# Tuning a minibinder against an N-acetyltransferase domain-containing protein

The target is an N-acetyltransferase domain-containing protein.

Target sequence: MSPSLTVRRIAADQGAVFRELRTASLREAPYAFGETLEDALSADAATFDATAAEHAVSFIATTFILYTEGHPAGLVEAYFDDTAARRAFVCELWVAPAVRHLRGGELLVDTASAWLAGEGAMEIYAWVADANRNAMRFYEALGFGPTGEHRRVVRAPEQAESLLVRHVPTTSQVFQQ

Starting binder: MYYNEFLKENPELKYYIRYAYNFLKKQGVSDEEIDEIFKELAKLKEQGYTAYELAKYALGKVK

Predicted structure:
Amino acid sequence: MSPSLTVRRIAADQGAVFRELRTASLREAPYAFGETLEDALSADAATFDATAAEHAVSFIATTFILYTEGHPAGLVEAYFDDTAARRAFVCELWVAPAVRHLRGGELLVDTASAWLAGEGAMEIYAWVADANRNAMRFYEALGFGPTGEHRRVVRAPEQAESLLVRHVPTTSQVFQQ
Amino acid sequence: MYYNEFLKENPELKYYIRYAYNFLKKQGVSDEEIDEIFKELAKLKEQGYTAYELAKYALGKVK
């Protein structure tokens, strides 16, 4: 039998789980946005505790955790930009290598997208490094396409990221969720 | 204080940025260190990072 996968919104008391998953993601792919592995390893536990508490109840930002056989194995974060456009984003997607072949990333993004849609999003955005061909193919397979916006990677300014967008399904599809 | 100038110049970002500032103060980060963090946030904003991403960067500096 294939291992069961579930996705659940982070609970207020899961700061330690959150830290563990973030640390694991940075060890595998130390991407240059804002947080290094050194930063995450040195960050006070209070930071992760505060984020878990906020994300458990917020209508603006949250985290979803992937479980395999009841064990945490991945995460994604979802939020609304606080500009006038109030664009909705997914970010920090990571799935442990051992379960990556089980479509946990798709389940995470679909769950986050449903949450954002339920909070009013009509479009879902993601920044993806241009050099990360696997992530580009992954998001494309989920219906994301280019917006034409680009930005420089903070830790590697010779590299760029592209903003991708996916449109939320029609009202009839939203009702089925 | 550089935080005040940052918000004056970027009023649309106030939710996440005030959250980050208040958290840094609560954790005992010095005014001088907060100013240096916010100088970095200004650079990141010019590169197109969202207020959420700026706040996450700032929170990651708490040790």
């Amino acid at each position: 039998m294939s291992p069961s996968l579930t996705v659940r919104r982070i609970a207020a008391d899961q700061g330690a789980v959150f830290r563990e998953l973030r640390t694991a993601s940075l060890r595998e792919a130390p991407y240059a946005f804002g947080e290094t592995l050194e930063d995450a390893l040195s960050a006070d536990a209070a930071t992760f505790d505060a984020t878990a508490a906020e994300h458990a109840v917020s209508f603006i930002a949250t985290t979803f955790i992937l479980y395999t056989e009841g064990h945490p194995a991945g995460l994604v974060e979802a939020y609304f930009d606080d500009t006038a456009a109030r664009r909705a984003f997914v970010c920090e997607l990571w799935v442990a290598p051992a379960v990556r072949h089980l479509r946990g990333g798709e389940l995470l993004v679909d769950t986050a997208s449903a949450w954002l849609a339920g909070e009013g999003a009509m479009e879902i955005y993601a920044w993806v490094a241009d050099a990360n061909r696997n992530a580009m193919r992954f998001y494309e397979a989920l219906g994301f396409g280019p917006t034409g916006e680009h930005r420089r990677v903070v830790r590697a300014p010779e590299q760029a990221e592209s903003l991708l967008v996916r449109h939320v399904p029609t009202t009839s599809q939203v009702f089925q969720q | 204080m550089y935080y005040n100038e940052f918000l004056k110049e970027n009023p649309e970002l106030k939710y996440y940025i005030r959250y980050a500032y208040n958290f840094l103060k609560k954790q005992g980060v010095s005014d001088e260190e907060i100013d240096e963090i916010f100088k970095e946030l200004a650079k990141l904003k010019e590169q197109g990072y969202t207020a959420y991403e700026l706040a996450k960067y700032a929170l990651g500096k708490v040790k």

Every structure and outcome here comes from computation, not from an assay.

## 1. F23S and A51H

Should F23S and A51H be adopted, the target is predicted to be held far more weakly. In the starting binder, F23 on helix 2 rests against target helix residues A46, T47 and A50, while A51 on helix 4 grazes target D81 and D82.

The variant has no reliable bound structure. Serine may leave the helical patch uncovered, or histidine may crowd the aspartates. The starting design remains the incumbent, the best so far.

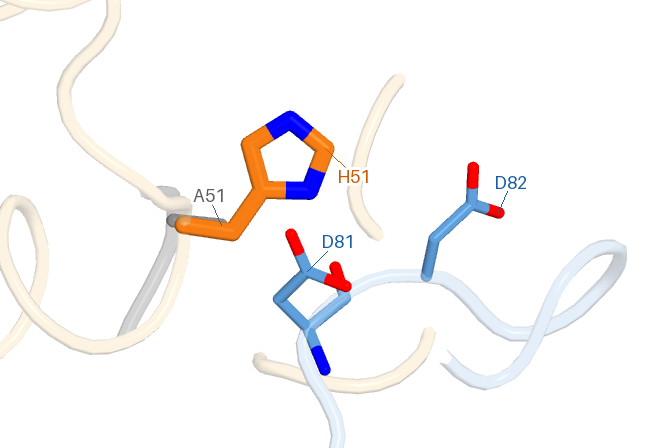
Binder mutation A51H beside target D81 and D82, with the old side chain gray, the new one orange and target residues blue. Only one of the repeated predictions is pictured each time, with dashes for its possible hydrogen bonds; the discussion ignores those that don't recur across predictions.

## 2. L13D and E53F

Under L13D and E53F, predicted affinity moves sharply downward. Binder loop residue L13 only brushes target D82 and T83, but E53 on helix 4 lies against target F33 and forms a salt bridge with target R151.

The variant cannot be placed with confidence. Losing the charge pair is a plausible cause, though the mutations are not tested separately. Neither is kept.

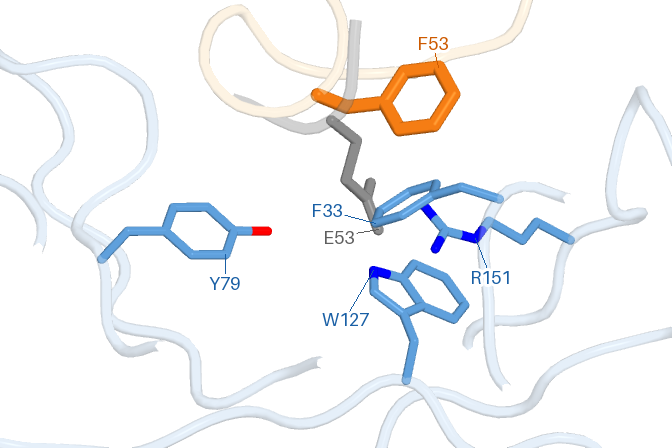
Binder mutation E53F with target F33, Y79, W127 and R151.

## 3. Y19F, A55R and G60S

Following Y19F, A55R and G60S, the target is expected to be bound better than by the incumbent. On binder helix 4, A55 has no consistent partner, whereas the longer, positive R55 makes a hydrogen bond to target T51 and a salt bridge with target E54. On helix 2, Y19 skims target A50 and E54, and F19 settles against both. Binder S60 gives up glycine's faint contact with target D39 and A43.

Hydrogen bonds also appear from binder Y15 to target S58 and from the binder's A51 backbone to target D81. Arginine offers an attractive explanation, but the gain belongs to the three mutations together, and all carry forward.

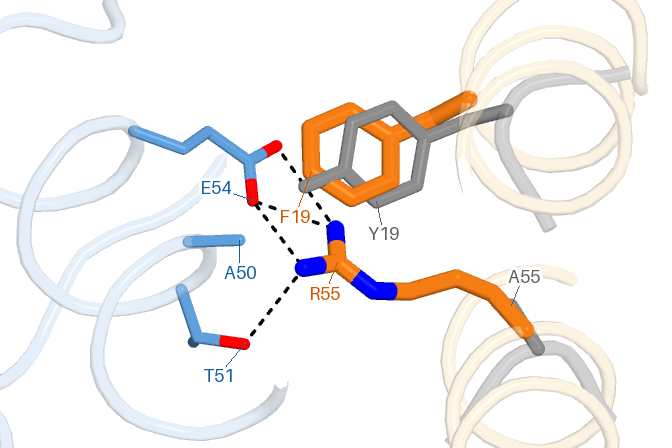
Binder mutations Y19F and A55R with target A50, T51 and E54.

## 4. Q27F, G48T and Y52V

With Q27F, G48T and Y52V, binding is expected to decrease steeply relative to the incumbent. Binder Y52, on helix 4, hydrogen bonds to target H55 and E77 and nestles against H55, Y79 and C91. The other sites make only light contact: binder Q27 with target D44 and A46, and binder G48 with target W127 and R151.

No dependable complex emerges. Valine has neither tyrosine's ring nor its hydroxyl, which makes Y52V a natural suspect, although replacing a loop glycine could also strain the backbone. The incumbent stays.

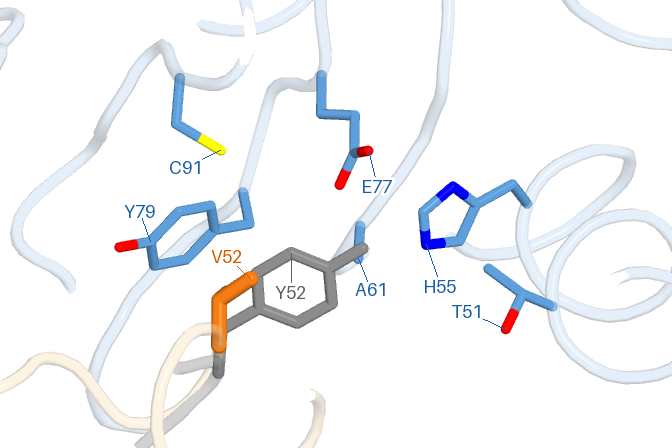
Binder mutation Y52V, overlaid on the incumbent's pose, with target H55, E77, Y79 and C91 among its neighbors.

## 5. L59F and K63Y

The variant with L59F and K63Y is predicted to bind far less tightly than the incumbent. On binder helix 4, F59 leans on target T47, as leucine does. At the binder's tip, Y63 rests against target S42 without lysine's hydrogen bond, and binder R55 loses its hydrogen bond to target T51.

These modest changes do not readily explain so large a drop. Both mutations are discarded.

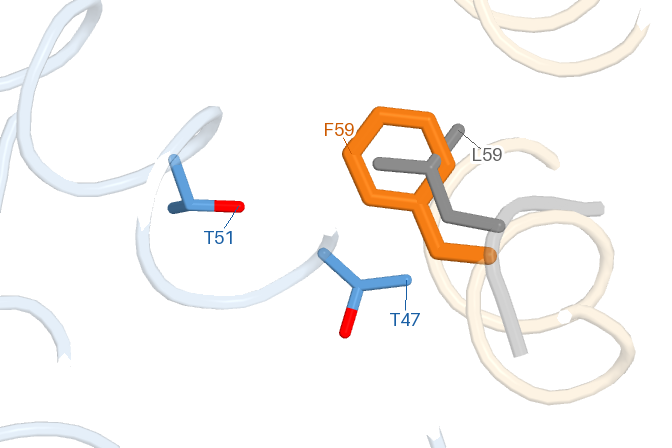
Binder mutation L59F with target T47 and T51.

## 6. K14A and L59M

The prediction for K14A with L59M places the pair above the incumbent. On binder helix 2, K14 has no regular partner, and A14 just reaches target D82. Binder M59 keeps the contact with target T47.

Flexible methionine may fit this surface better than branched leucine or rigid phenylalanine, but the contacts change too little to establish that, and K14A may contribute. Both mutations join the incumbent.

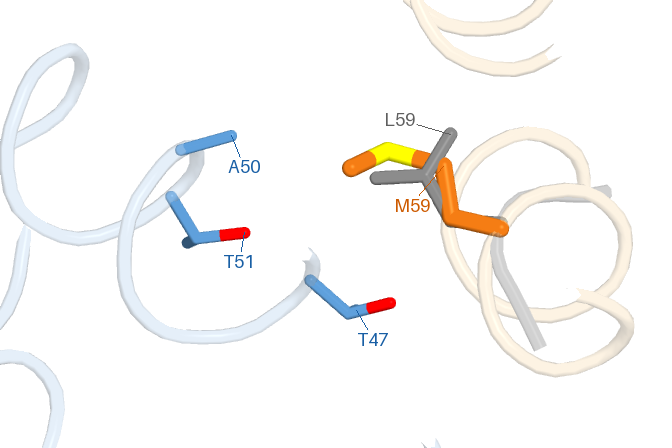
Binder mutation L59M with target T47, A50 and T51.

## 7. Q47E and A51G

Should Q47E and A51G be adopted, the target is predicted to be held about equally tightly. Binder Q47, on helix 3, lightly touches target R151 and V154. E47 forms a salt bridge with target R152 and sits against V154. Binder G51 preserves the hydrogen bond to target D81, which needs only the backbone.

The new salt bridge brings no net benefit, perhaps because water competes for the charges or because glycine loosens the helix. The incumbent is unchanged.

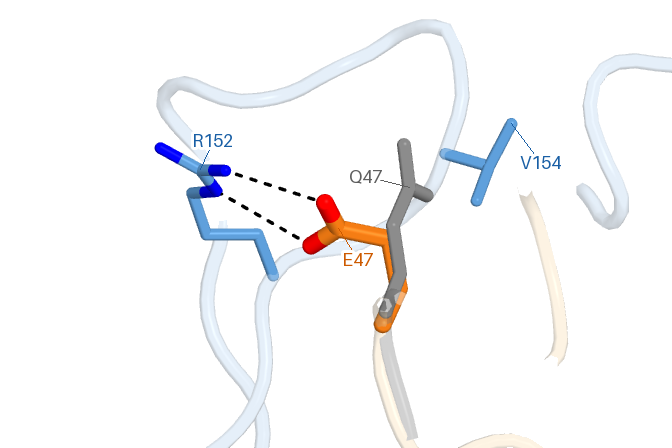
Binder mutation Q47E with target R152 and V154.

## 8. L13D and L54Q

Under L13D and L54Q, computed affinity moves upward. The contacts do not explain why. Binder L13 grazes target D82, and D13 puts a negative charge near target D81. On binder helix 4, Q54 loses leucine's slight contact with target F33. Packing also disappears between binder F19, Y52 and Y57 and target A50, C91 and F33, respectively.

Both mutations carry forward. Since L13D is tolerated here, E53F becomes the likelier cause of the drop in variant 2.

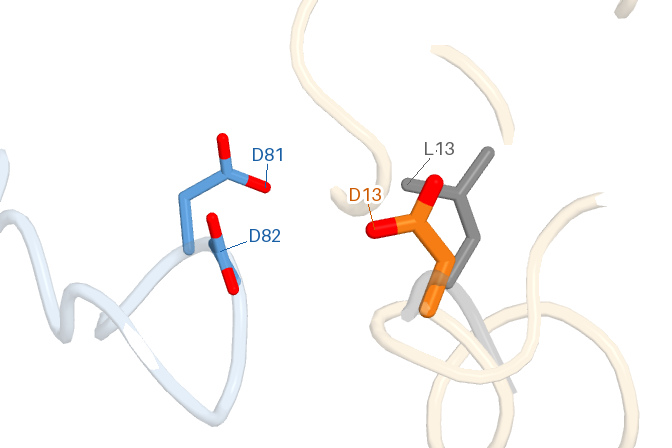
Binder mutation L13D with target D81 and D82.

## 9. Y15F and Q47K

Following Y15F and Q47K, the target is expected to be bound worse than by the incumbent. Binder Y15, on helix 2, rests on target I60 and hydrogen bonds to target E54 and S58. Phenylalanine keeps the packing but loses the bonds.

Binder K47 skims target R151 and V154 just as glutamine does, so the missing hydroxyl is the more evident explanation. Neither mutation is retained.

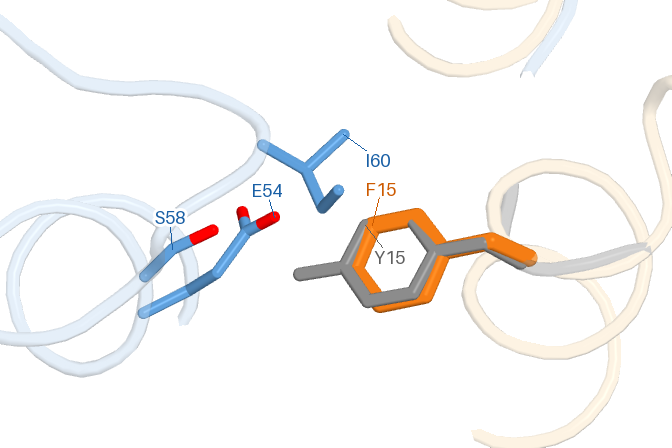
Binder mutation Y15F with target E54, S58 and I60.

## 10. F19L and A51G

Once F19L and A51G are introduced, binding is expected to fall far below the incumbent's. Beforehand, binder F19 lies against target E54, and the binder's A51 backbone bonds to target D81. Afterward, the binder's placement is uncertain.

A51G is tolerated in variant 7, which points toward the loss of the aromatic ring, though glycine could cost more in this background. The pair is dropped.

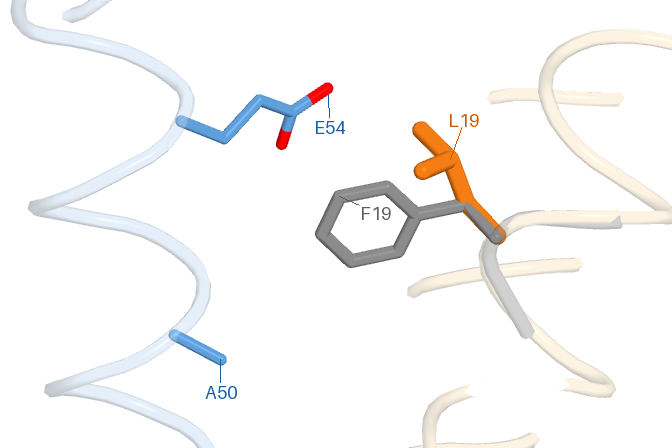
Binder mutation F19L, overlaid on the incumbent's pose, with target A50 and E54.

## 11. K56L and K61F

Taken together, K56L and K61F are predicted to make the binder hold less tightly than the incumbent. Binder K56, on helix 4, forms salt bridges with target E77 and E92 while sitting near target R22. Leucine exchanges these for contact with target F33. Binder K61 lies near target R155, and F61 finds no lasting partner. Binder M59 also loses a backbone hydrogen bond to target T47.

Relieving like-charge repulsion apparently fails to repay the lost bonds. Both lysines stay.

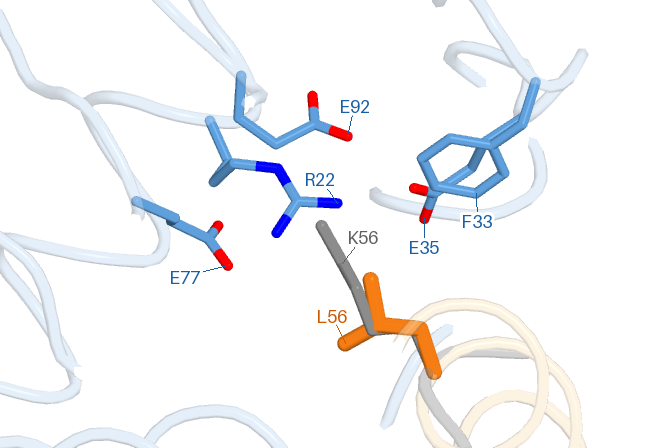
Binder mutation K56L with target R22, F33, E35, E77 and E92.

## 12. F23L and E53I

Modelling places F23L with E53I below the incumbent. Binder L23 still covers target T47 and A50 but no longer reaches A46. Binder I53 loses the salt bridge to target R151 and only grazes target F33 and Y79.

Binder F19 regains packing with target A50, and binder Y52 with target A61 and C91, while the backbone bond from binder M59 to target T47 disappears. The added packing seems insufficient to replace the ring and the charge, and neither mutation is kept.

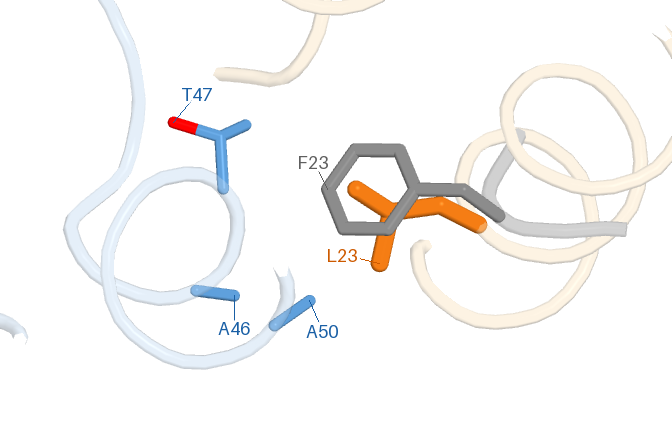
Binder mutation F23L with target A46, T47 and A50.

## 13. E53L, R55V and K63F

Should E53L, R55V and K63F be adopted, the predicted hold on the target becomes far weaker. In the incumbent, binder E53 pairs with target R151, binder R55 pairs with target E54, and binder K63 hydrogen bonds to target S42.

The variant yields no trustworthy bound arrangement. Its hydrophobic side chains cannot supply these polar interactions, a likely reason for the drop, though their individual costs are unknown. The incumbent stands.

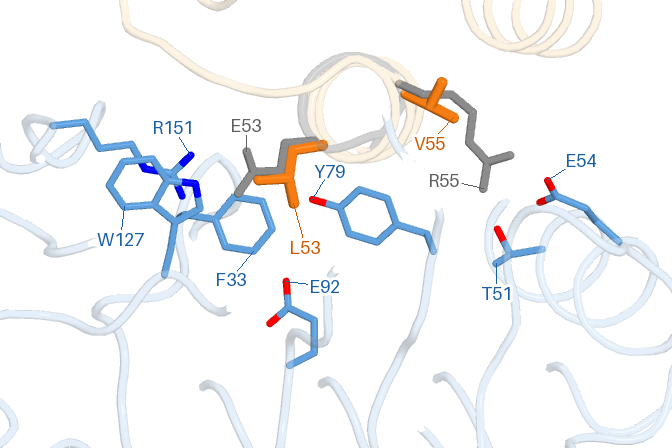
Binder mutations E53L and R55V, overlaid on the incumbent's pose, with target residues including F33, E54 and R151.

## 14. Y16L and G48W

Under Y16L and G48W, modelled affinity moves far downward. Binder Y16, on helix 2, lies against target I60 and hydrogen bonds to the backbone of target F80. The backbone of binder G48 bonds to target R151.

The new contacts cannot be read reliably. Leucine lacks the hydroxyl, and tryptophan may be too bulky for the loop, so either could be responsible. Both are set aside.

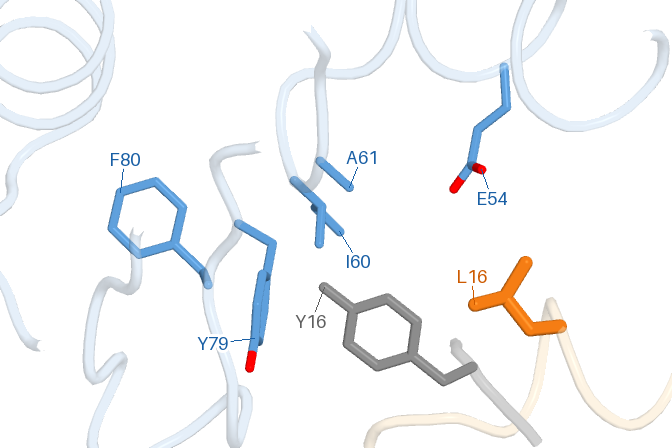
Binder mutation Y16L, overlaid on the incumbent's pose, with target E54, I60, A61, Y79 and F80.

## 15. Y16S and K56R

Following Y16S and K56R, the target is predicted to be bound worse than by the incumbent. Binder S16 hydrogen bonds to target D82 but abandons target I60 and F80. Binder R56 keeps the salt bridges to target E77 and E92 and adds target E35.

Elsewhere, binder A51 and Y52 gain packing, binder E12 loses it, and binder Y15 loses its bond to target S58. Removing the tyrosine may outweigh the gains, but K56R is never tested alone. Neither carries forward.

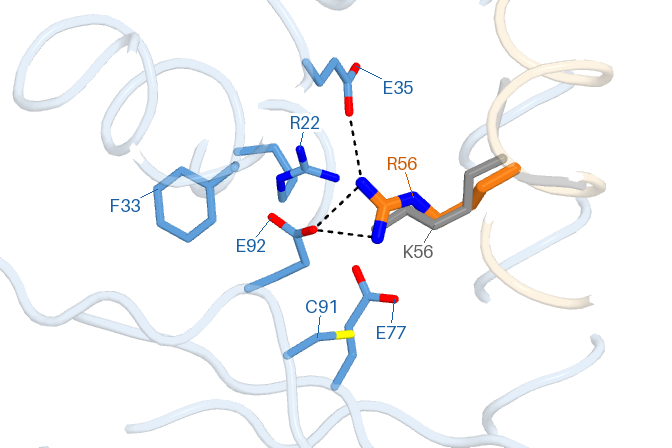
Binder mutation K56R with target residues including R22, E35, E77 and E92.

## 16. T50Y and E53W

With T50Y and E53W, binding is expected to decrease greatly relative to the incumbent. Binder loop residue T50 fits against target Y79, D81 and F89 and hydrogen bonds to Y79, while binder E53 pairs with target R151.

No convincing complex is found. Two large rings may overfill this region while removing the salt bridge. The incumbent remains.

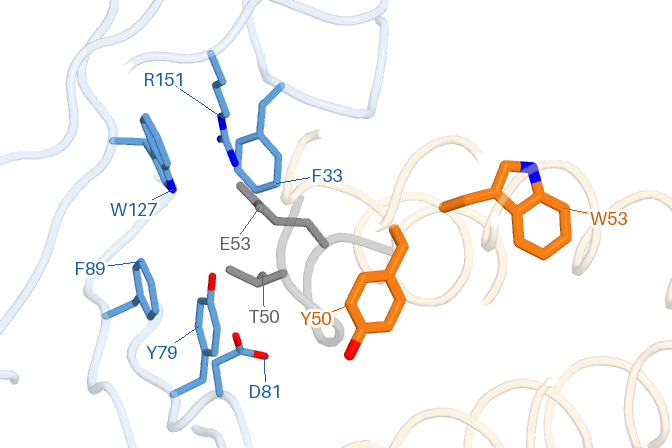
Binder mutations E53W and T50Y, overlaid on the incumbent's pose, with target F33, Y79, D81, F89, W127 and R151.

## What this target wants

The best design overall is variant 8, predicted to bind far better than the start. It carries L13D, K14A, Y19F, L54Q, A55R, L59M and G60S.

Final binder: MYYNEFLKENPEDAYYIRFAYNFLKKQGVSDEEIDEIFKELAKLKEQGYTAYEQRKYAMSKVK

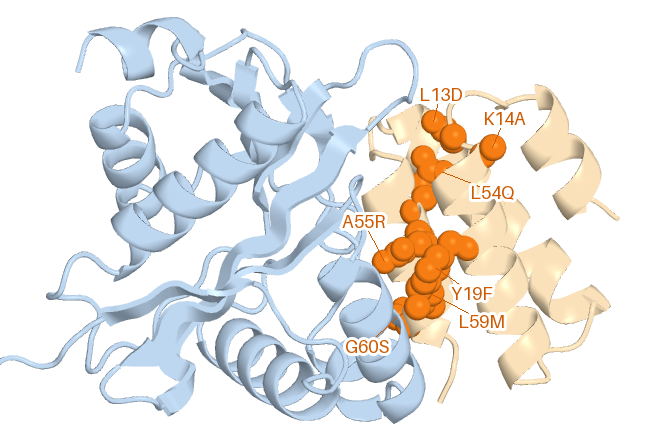
The final complex, with the target pale blue, the binder pale orange and side chains that differ from the start as orange spheres.

On binder helix 2, the predictions favor aromatic side chains: tyrosines at 15 and 16 to cover target I60 and make hydrogen bonds, and phenylalanines at 19 and 23 against the target helix spanning A46 to E54. In the binder's loop before helix 4, they favor small G48 and T50 around Y49, which is never mutated but contacts target F33, R151, R152 and V154.

On binder helix 4, they favor tyrosine at 52, flexible methionine at 59 and complementary charges: E53 for target R151, R55 for target E54, and K56 for target E77 and E92.

Every variant combines mutations, so these preferences are inferences. Together they argue against making those charged positions hydrophobic, shrinking the interface aromatics or adding bulk to the binder's loop at 48 and 50.